# Shaping an antibody against a Sorangium cellulosum cupin

The binder, an antibody Fv, covers a patch of strands and adjoining loops on a cupin type-2 domain-containing protein from Sorangium cellulosum. The patch mixes charged, polar and hydrophobic side chains with exposed backbone.

Target: MTAVALGGCADAPGSAGTHAGEEGHEGGGQARVTTLLTEPLGAAPGLEARVLTVELPPGSSSPAHRHPGQIFAYVLEGTVLTGLDGQPPVRYTQGQTWSEAPGQLHSVSRNESATAPAKLLVFFVTEPGKPVVEPAP

Starting binder: VH: QVQLVQSGAEVKKPGASVKVSCKASGYTFTDYNMQWVRQAPGQGLEWMGEIFPINGNTEYTENFKDRVTMTRDTSTSTVYMELSSLRSEDTAVYYCARDNEKLSGAGTLDVWGQGTLVTVSS VL: DIQMTQSPSSLSASVGDRVTITCGASENIRNYLNWYQQKPGKAPKLLIYGADNLADGVPSRFSGSGSGTDFTLTISSLQPEDFATYYCQNIRTYPATFGQGTKVEIK

Computed backbone of the complex, before any changes:
Amino acid sequence: MTAVALGGCADAPGSAGTHAGEEGHEGGGQARVTTLLTEPLGAAPGLEARVLTVELPPGSSSPAHRHPGQIFAYVLEGTVLTGLDGQPPVRYTQGQTWSEAPGQLHSVSRNESATAPAKLLVFFVTEPGKPVVEPAP
Amino acid sequence: QVQLVQSGAEVKKPGASVKVSCKASGYTFTDYNMQWVRQAPGQGLEWMGEIFPINGNTEYTENFKDRVTMTRDTSTSTVYMELSSLRSEDTAVYYCARDNEKLSGAGTLDVWGQGTLVTVSS
Amino acid sequence: DIQMTQSPSSLSASVGDRVTITCGASENIRNYLNWYQQKPGKAPKLLIYGADNLADGVPSRFSGSGSGTDFTLTISSLQPEDFATYYCQNIRTYPATFGQGTKVEIK
């Protein structure tokens, strides 16, 4: 993988690709993204919120990427190693959280378990139609 | 019993490469990650990086990422660490160690190989 | 990188003494800290994991404590086989850095 992503990578099926209830990724090492909810933000016209789950297979890594909107992440299960910008990557386990500002580089995204998947609950706030991830240059 | 057995000592010249093997036995090889740590003579421990035997993914420290390659062979339950462009300061004992994530999450090294002395000299 | 600073760098003690070694992290690492024992010419051996959990086969005279940035390894009654170098390790972030070591010598 990594190689198969046309830079658009994991889970970025474009504006219509994310939808509640299903994910479309294949290949043993790829993250799987499932959109659970997409709603306009009444308190912030012009923005929408998406609630996603992201499942990382054992020992998987995602390519470096950016998000065009604000990300809030919560670890549902397992352990992930998350590196943002030039910061040392940090291990997050169940119940722990982090956030990513719009356009911030997500340089390291890895499931450190040899045998168990990791699963995140993700809150994504962005302009309607934006992809969940954009390739890093 | 769980055991990591490393290849024997090596003497190299500056600019050469060295490849150290680490053969695992007594457990399911792909169930545990493997890390490499080195120790220069009279010095402390320096973490080098890790490999996931199940898929071959690796992570290296910045100091080594341009010179180190870790690989594995699941059919022989063996990991390899190759360090290129050797310098005299690479003289050290190189250890492989098993990462037992069940103890406190990833990063806990519960079983170590015996170490491989690599000497780099003109 | 997170720096791990051990104190003291070395100490001399007699059999039966209580020995205390500290490890400070440059950033909060919660309880993601391990301790290892290394005897001359041997590989390190896991002693304490997750700050305060005794590894299998390790005598109960060893204990660990602390969280955040300040950690302690204690040997309640030093035995002849405990003369070794002790290392702490950060496992919250990468690289998983070690302290510089504390050598415990016989007085």

Residues are numbered sequentially along each chain, not by an antibody scheme. All structures here, and the effect of every change, are computed rather than measured. Each mutant is made from the running best and compared with it.

## 1. Light-chain p.Tyr94Lys

Light-chain Tyr94, in CDR-L3, packs against target Leu81 and Pro89 and hydrogen-bonds to Arg91, Glu112 and the Pro89 backbone. Would lysine disrupt binding?

Result: Yes, predicted binding is severely disrupted, and no reliable pose emerges. Lysine probably suits the hydrophobic contacts poorly and brings positive charge near target Arg91.

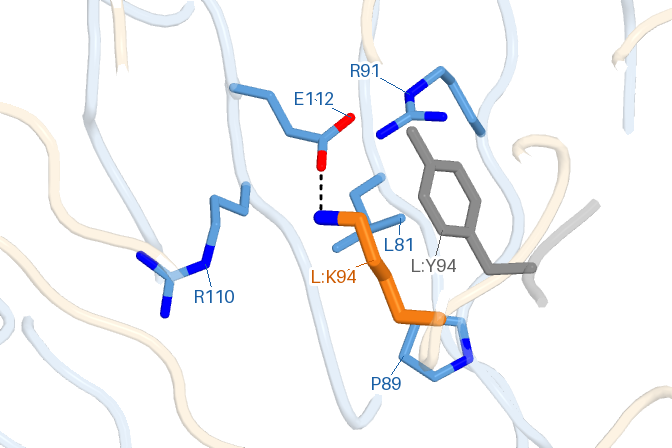
Light-chain p.Tyr94Lys, old side chain gray and new orange, with target Leu81, Pro89, Arg91 and Glu112 in blue. Dashes in these pictures mark polar contacts in a single prediction; the description keeps to bonds found in a majority of the models.

## 2. Heavy-chain p.Glu101Asp

Heavy-chain Glu101, in CDR-H3, hydrogen-bonds to target Ser113, Thr115 and the Ala114 backbone. Does the binder do better with aspartate?

Result: No, binding is predicted to be worse, and the pose is uncertain. With the rest of the loop unchanged, the shorter acid may not reach the same partners.

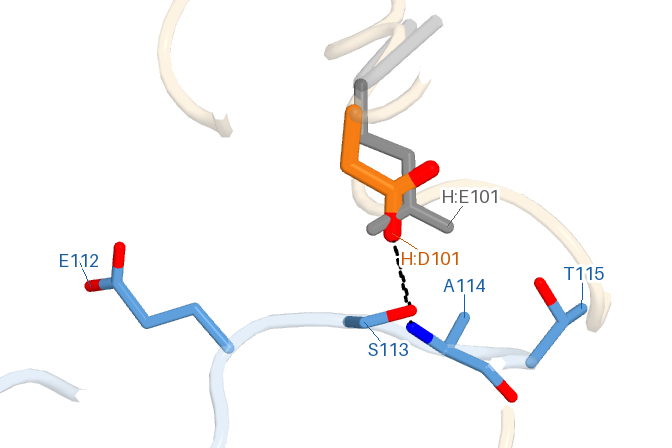
Heavy-chain p.Glu101Asp beside target Ser113, Ala114 and Thr115.

## 3. Heavy-chain p.Asn55Arg/light-chain p.Arg30Leu

Heavy-chain Asn55 hydrogen-bonds to the backbone of target Gly59, while light-chain Arg30 grazes target Gln96. What is the consequence for binding?

Result: Greatly reduced binding is predicted, with no dependable pose. Arginine may be too long for asparagine's backbone bond, but either change could be responsible.

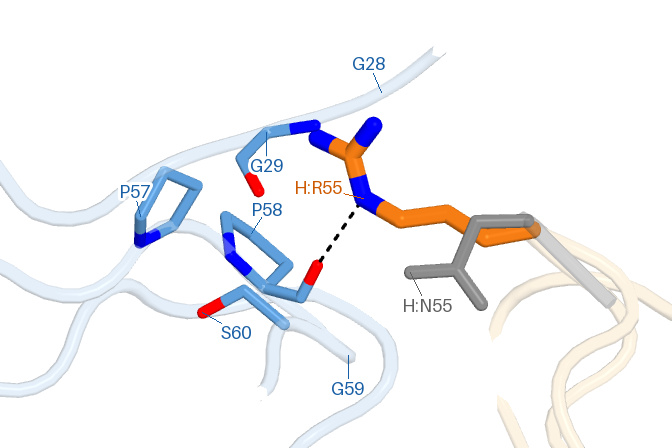
Heavy-chain p.Asn55Arg near target Pro58, Gly59 and Ser60.

## 4. Light-chain p.Tyr32Arg

Light-chain Tyr32, in CDR-L1, hydrogen-bonds to target Thr93. What does arginine do to the strength of the complex?

Result: It weakens the modelled complex sharply, leaving no trustworthy pose. A long cation may be unwelcome near target Arg91 and the binder's own arginines.

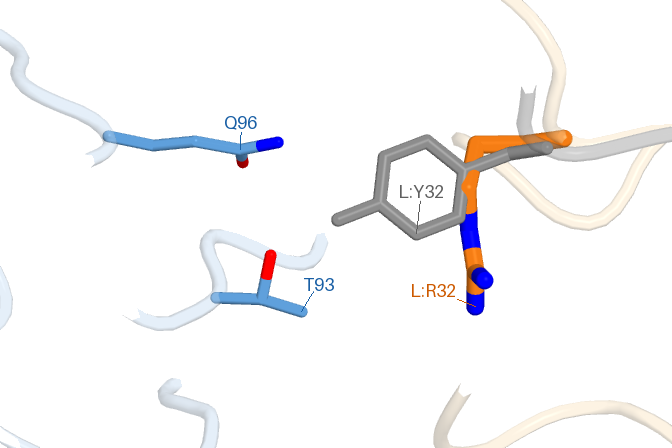
Light-chain p.Tyr32Arg beside target Thr93 and Gln96.

## 5. Heavy-chain p.Asp31Thr/p.Ile54Leu

Heavy-chain Asp31 rests against target Thr115, and heavy-chain Ile54 brushes target Ala114. If both changes are introduced, is binding predicted to drop?

Result: Yes, it is predicted to drop steeply, and the binder finds no convincing placement. These modest contacts do not explain so large a loss.

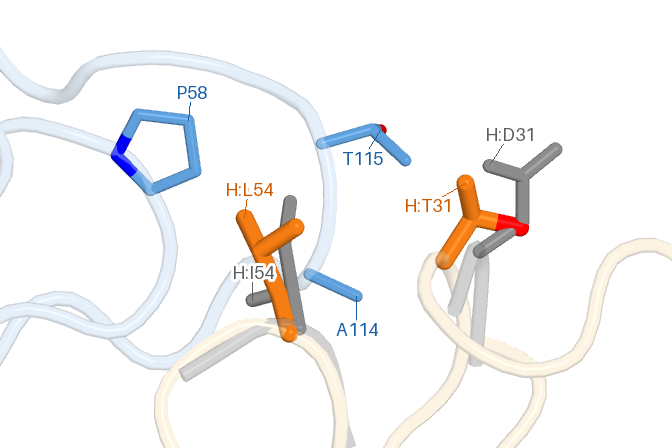
Heavy-chain p.Asp31Thr/p.Ile54Leu, laid onto the earlier design's pose, with target Pro58, Ala114 and Thr115.

## 6. Heavy-chain p.Glu101Asp/p.Ala106Gly

Heavy-chain Glu101 bonds to the target loop from Ser113 to Thr115. Heavy-chain Ala106 lies against target Glu112 and bonds through its backbone to Arg91. Can this pair be made without losing binding?

Result: Yes, binding is expected to improve, and this becomes the running best. The pose shifts: heavy-chain Asp101 holds target Ser113, while Gly106 only skims target Arg91. Heavy-chain Gly105 gains a backbone bond to target Thr79, light-chain Tyr32 meets target Arg91, and heavy-chain Asn57 releases target Gly59.

Since Asp101 alone fares worse, glycine makes the difference in this pair, perhaps by letting the loop resettle. Glycine alone is untested.

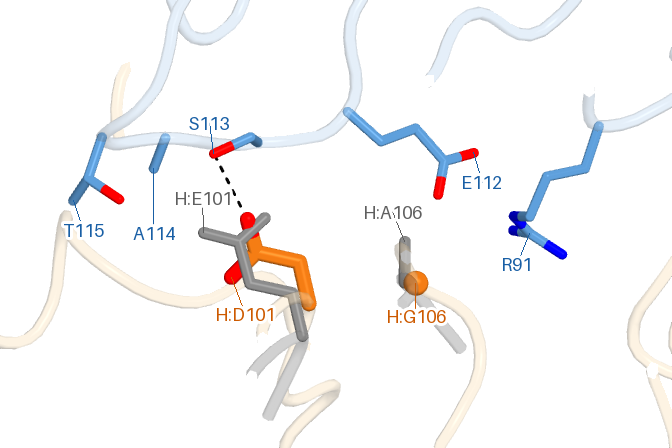
Heavy-chain p.Glu101Asp/p.Ala106Gly with target Arg91, Glu112, Ser113 and Thr115.

## 7. Heavy-chain p.Phe52Met

Heavy-chain Phe52, in CDR-H2, packs against target Arg110 and Glu112. Would methionine disrupt binding?

Result: No, it enhances predicted binding and is carried forward. Met52 keeps only the Glu112 contact. A slimmer aliphatic side chain may fit here more easily than a ring.

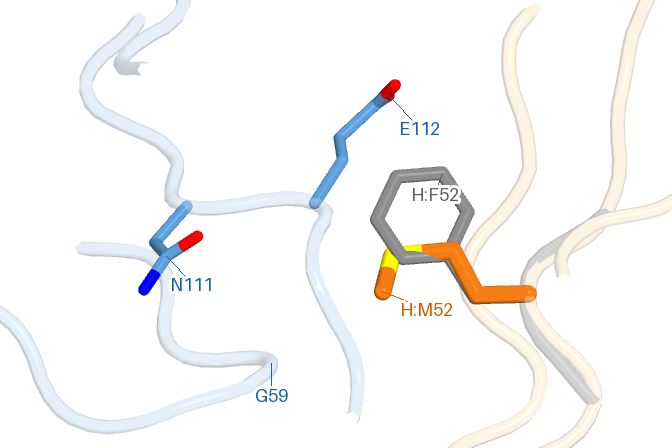
Heavy-chain p.Phe52Met, with the old binder laid onto the new pose, near target Gly59, Asn111 and Glu112.

## 8. Heavy-chain p.Asp31Trp/light-chain p.Arg30Ser

Heavy-chain Asp31 touches target Thr115, and light-chain Arg30 now leans on target Gln96. Does this mutant bind better?

Result: No, it is predicted to bind worse. Trp31 still touches Thr115, but Ser30 has no lasting contact, and target Arg91 loses its contacts with heavy-chain Gly105 and light-chain Tyr32. These losses may matter, though neither change is isolated.

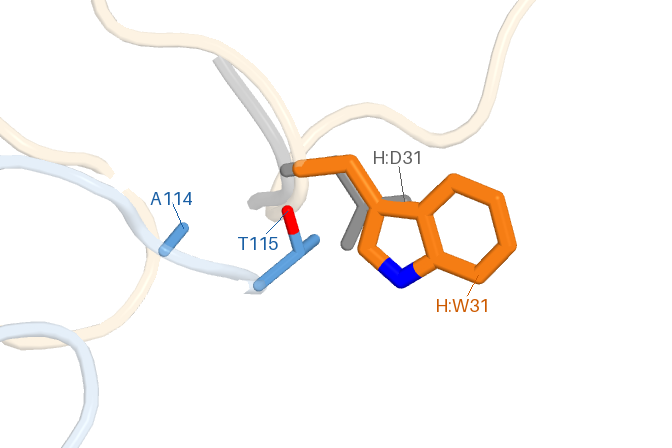
Heavy-chain p.Asp31Trp beside target Ala114 and Thr115.

## 9. Light-chain p.Tyr94Leu

Light-chain Tyr94 now packs against target Leu81, Pro89 and Glu112, bonding to Glu112 and the Pro89 backbone. What is the binding consequence of leucine?

Result: Enhanced binding is predicted, so Leu94 joins the running best. It keeps the Leu81 packing and the Pro89 backbone bond. Light-chain Arg92 gains a bond to target Gln96, while heavy-chain Gly105 and light-chain Tyr32 loosen from target Arg91. Together with lysine's result, this suggests that hydrophobic character matters more than tyrosine's hydroxyl.

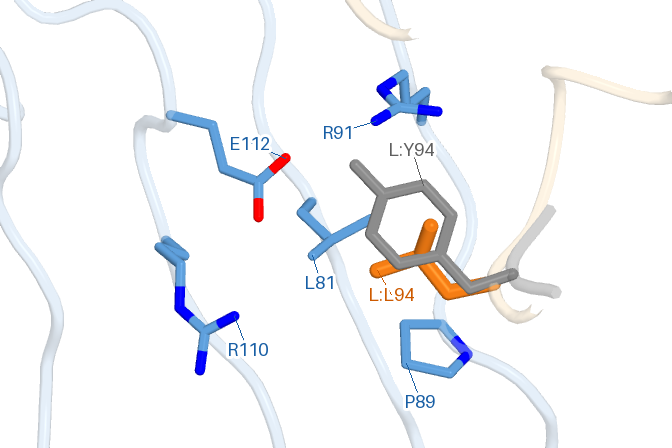
Light-chain p.Tyr94Leu with target Leu81, Pro89, Arg91 and Glu112.

## 10. Heavy-chain p.Met52Leu

Heavy-chain Met52 sits against target Glu112. What does leucine do to the strength of the complex?

Result: Nothing notable is predicted, and methionine stays. Leu52 makes the same contact, so either aliphatic side chain seems adequate.

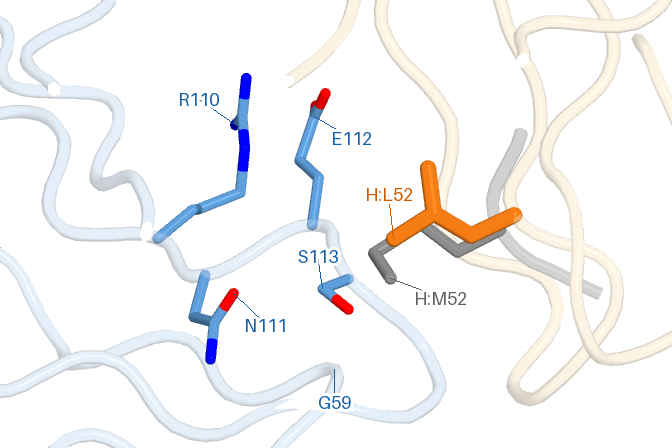
Heavy-chain p.Met52Leu near target Gly59, Arg110 and Glu112.

## 11. Heavy-chain p.Ile54Thr/light-chain p.Tyr32Phe

Heavy-chain Ile54 packs against target Ala114, and light-chain Tyr32 hydrogen-bonds to target Thr93 and Gln96. With both replaced, is binding predicted to drop?

Result: No, it is predicted to stay level, and neither change is kept. Thr54 still meets Ala114, and Phe32 rests on Thr93 and Gln96, though light-chain Arg92 loses its bond to Gln96. Tyrosine's hydrogen bonds appear dispensable.

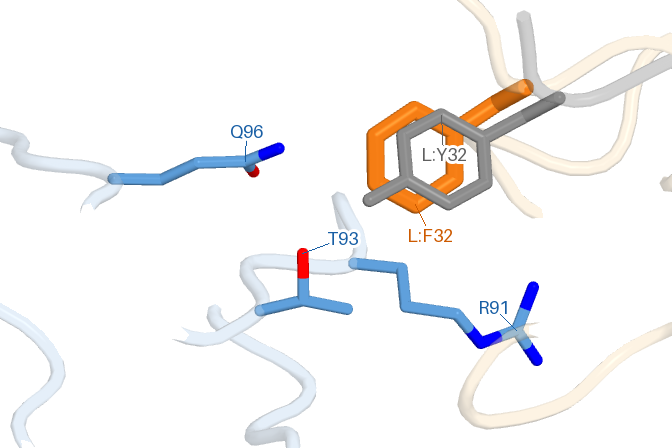
Light-chain p.Tyr32Phe with target Arg91, Thr93 and Gln96.

## 12. Heavy-chain p.Gly105Arg

Heavy-chain Gly105 is in faint contact with target Thr79 and Arg91. Can arginine go here without costing binding?

Result: Yes, predicted binding holds steady, and the running best stands. Arg105 reaches target Thr93, and heavy-chain Thr58 and Glu59 gain contacts with target Arg110. There seems to be room for bulk, but no reward.

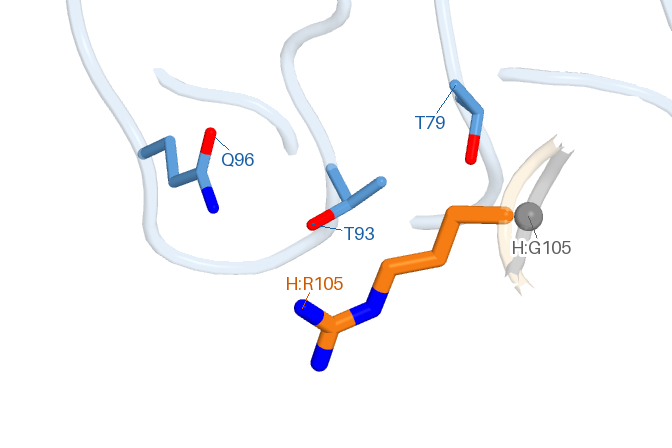
Heavy-chain p.Gly105Arg near target Thr79, Thr93 and Gln96.

## 13. Light-chain p.Tyr32Asp/p.Ala96Ser

Light-chain Tyr32 bonds to target Thr93 and Gln96, while light-chain Ala96 has no persistent target contact. Would these changes disrupt binding?

Result: No, they enhance predicted binding, and both are carried forward. Neither new residue steadily touches the target, so contacts do not explain the gain. An acid at position 32 might suit the positive surroundings, consistent with arginine's result, but Ser96 could equally contribute.

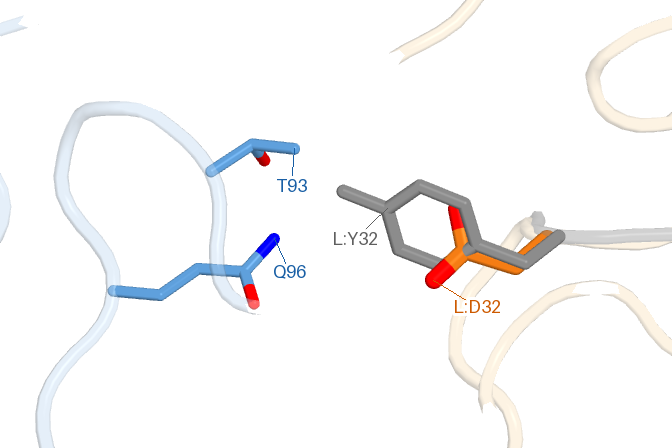
Light-chain p.Tyr32Asp beside target Thr93 and Gln96.

## 14. Heavy-chain p.Met52Leu

Heavy-chain Met52 now touches target Gly59 as well as Glu112. Does leucine give better binding in this background?

Result: No, the prediction is about the same, and methionine remains. Leu52 touches only Glu112, and heavy-chain Glu50 loses its salt bridge to target Arg91, apparently at little cost.

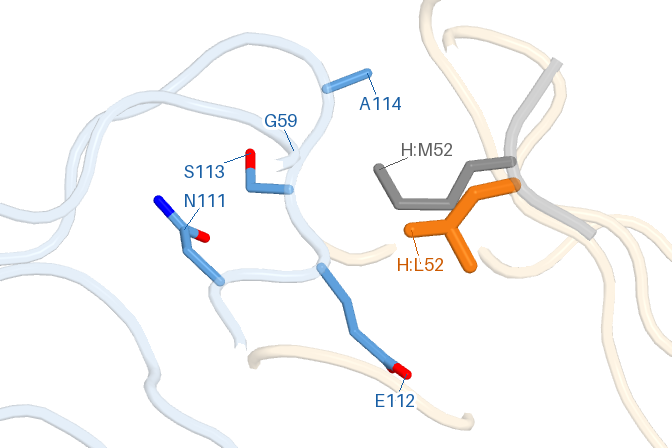
Heavy-chain p.Met52Leu near target Gly59, Asn111 and Glu112.

## 15. Light-chain p.Thr93Phe

Light-chain Thr93 lies against target Val90. What is the binding consequence of phenylalanine?

Result: Predicted binding is essentially unaltered, so threonine stays. Phe93 also meets Val90, and its ring gains no new partner, which may explain the tie.

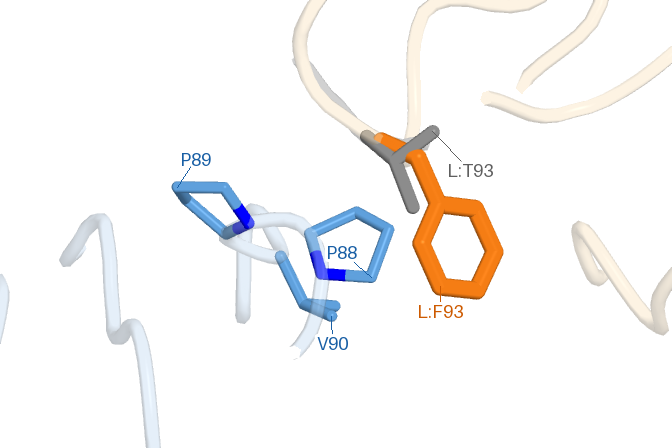
Light-chain p.Thr93Phe beside target Pro88, Pro89 and Val90.

## What this target wants

The overall best is mutant 13, carrying heavy-chain p.Phe52Met/p.Glu101Asp/p.Ala106Gly and light-chain p.Tyr32Asp/p.Tyr94Leu/p.Ala96Ser. It is predicted to bind far better than the start, with a confidently modelled interface.

Final binder: VH: QVQLVQSGAEVKKPGASVKVSCKASGYTFTDYNMQWVRQAPGQGLEWMGEIMPINGNTEYTENFKDRVTMTRDTSTSTVYMELSSLRSEDTAVYYCARDNDKLSGGGTLDVWGQGTLVTVSS VL: DIQMTQSPSSLSASVGDRVTITCGASENIRNDLNWYQQKPGKAPKLLIYGADNLADGVPSRFSGSGSGTDFTLTISSLQPEDFATYYCQNIRTLPSTFGQGTKVEIK

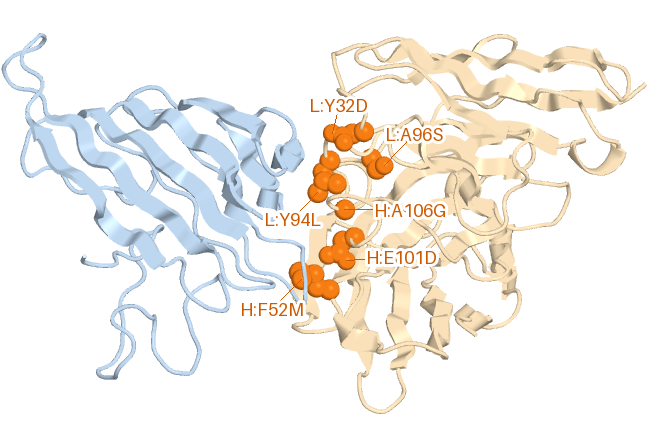
The final complex, target pale blue and binder pale orange, with side chains that differ from the start as orange spheres.

In the modelled complex, light-chain residues 91 to 94 hold target Pro89 to Arg91 through backbone bonds and packing. Heavy-chain Asn33 and Asn55 bond to the backbone of target Glu112 and Gly59. Heavy-chain Glu50 and Glu59 pair with target Arg91 and Arg110, while heavy-chain Asp101 and Lys102 bond to target Ser113 and Thr115.

The predictions favor hydrophobic leucine at light-chain 94, against target Leu81, and methionine or leucine at heavy-chain 52, against target Glu112. They favor heavy-chain Asp101 when accompanied by Gly106, and light-chain Asp32 with Ser96 as a pair. Extra bulk at heavy-chain 105 or light-chain 93 brings no predicted gain.

They argue against lysine at light-chain 94, arginine at light-chain 32, and shortening heavy-chain Glu101 alone. Heavy-chain Asp31 and Asn55 and light-chain Arg30 are safer kept, although the mutants that replace them each carry another change.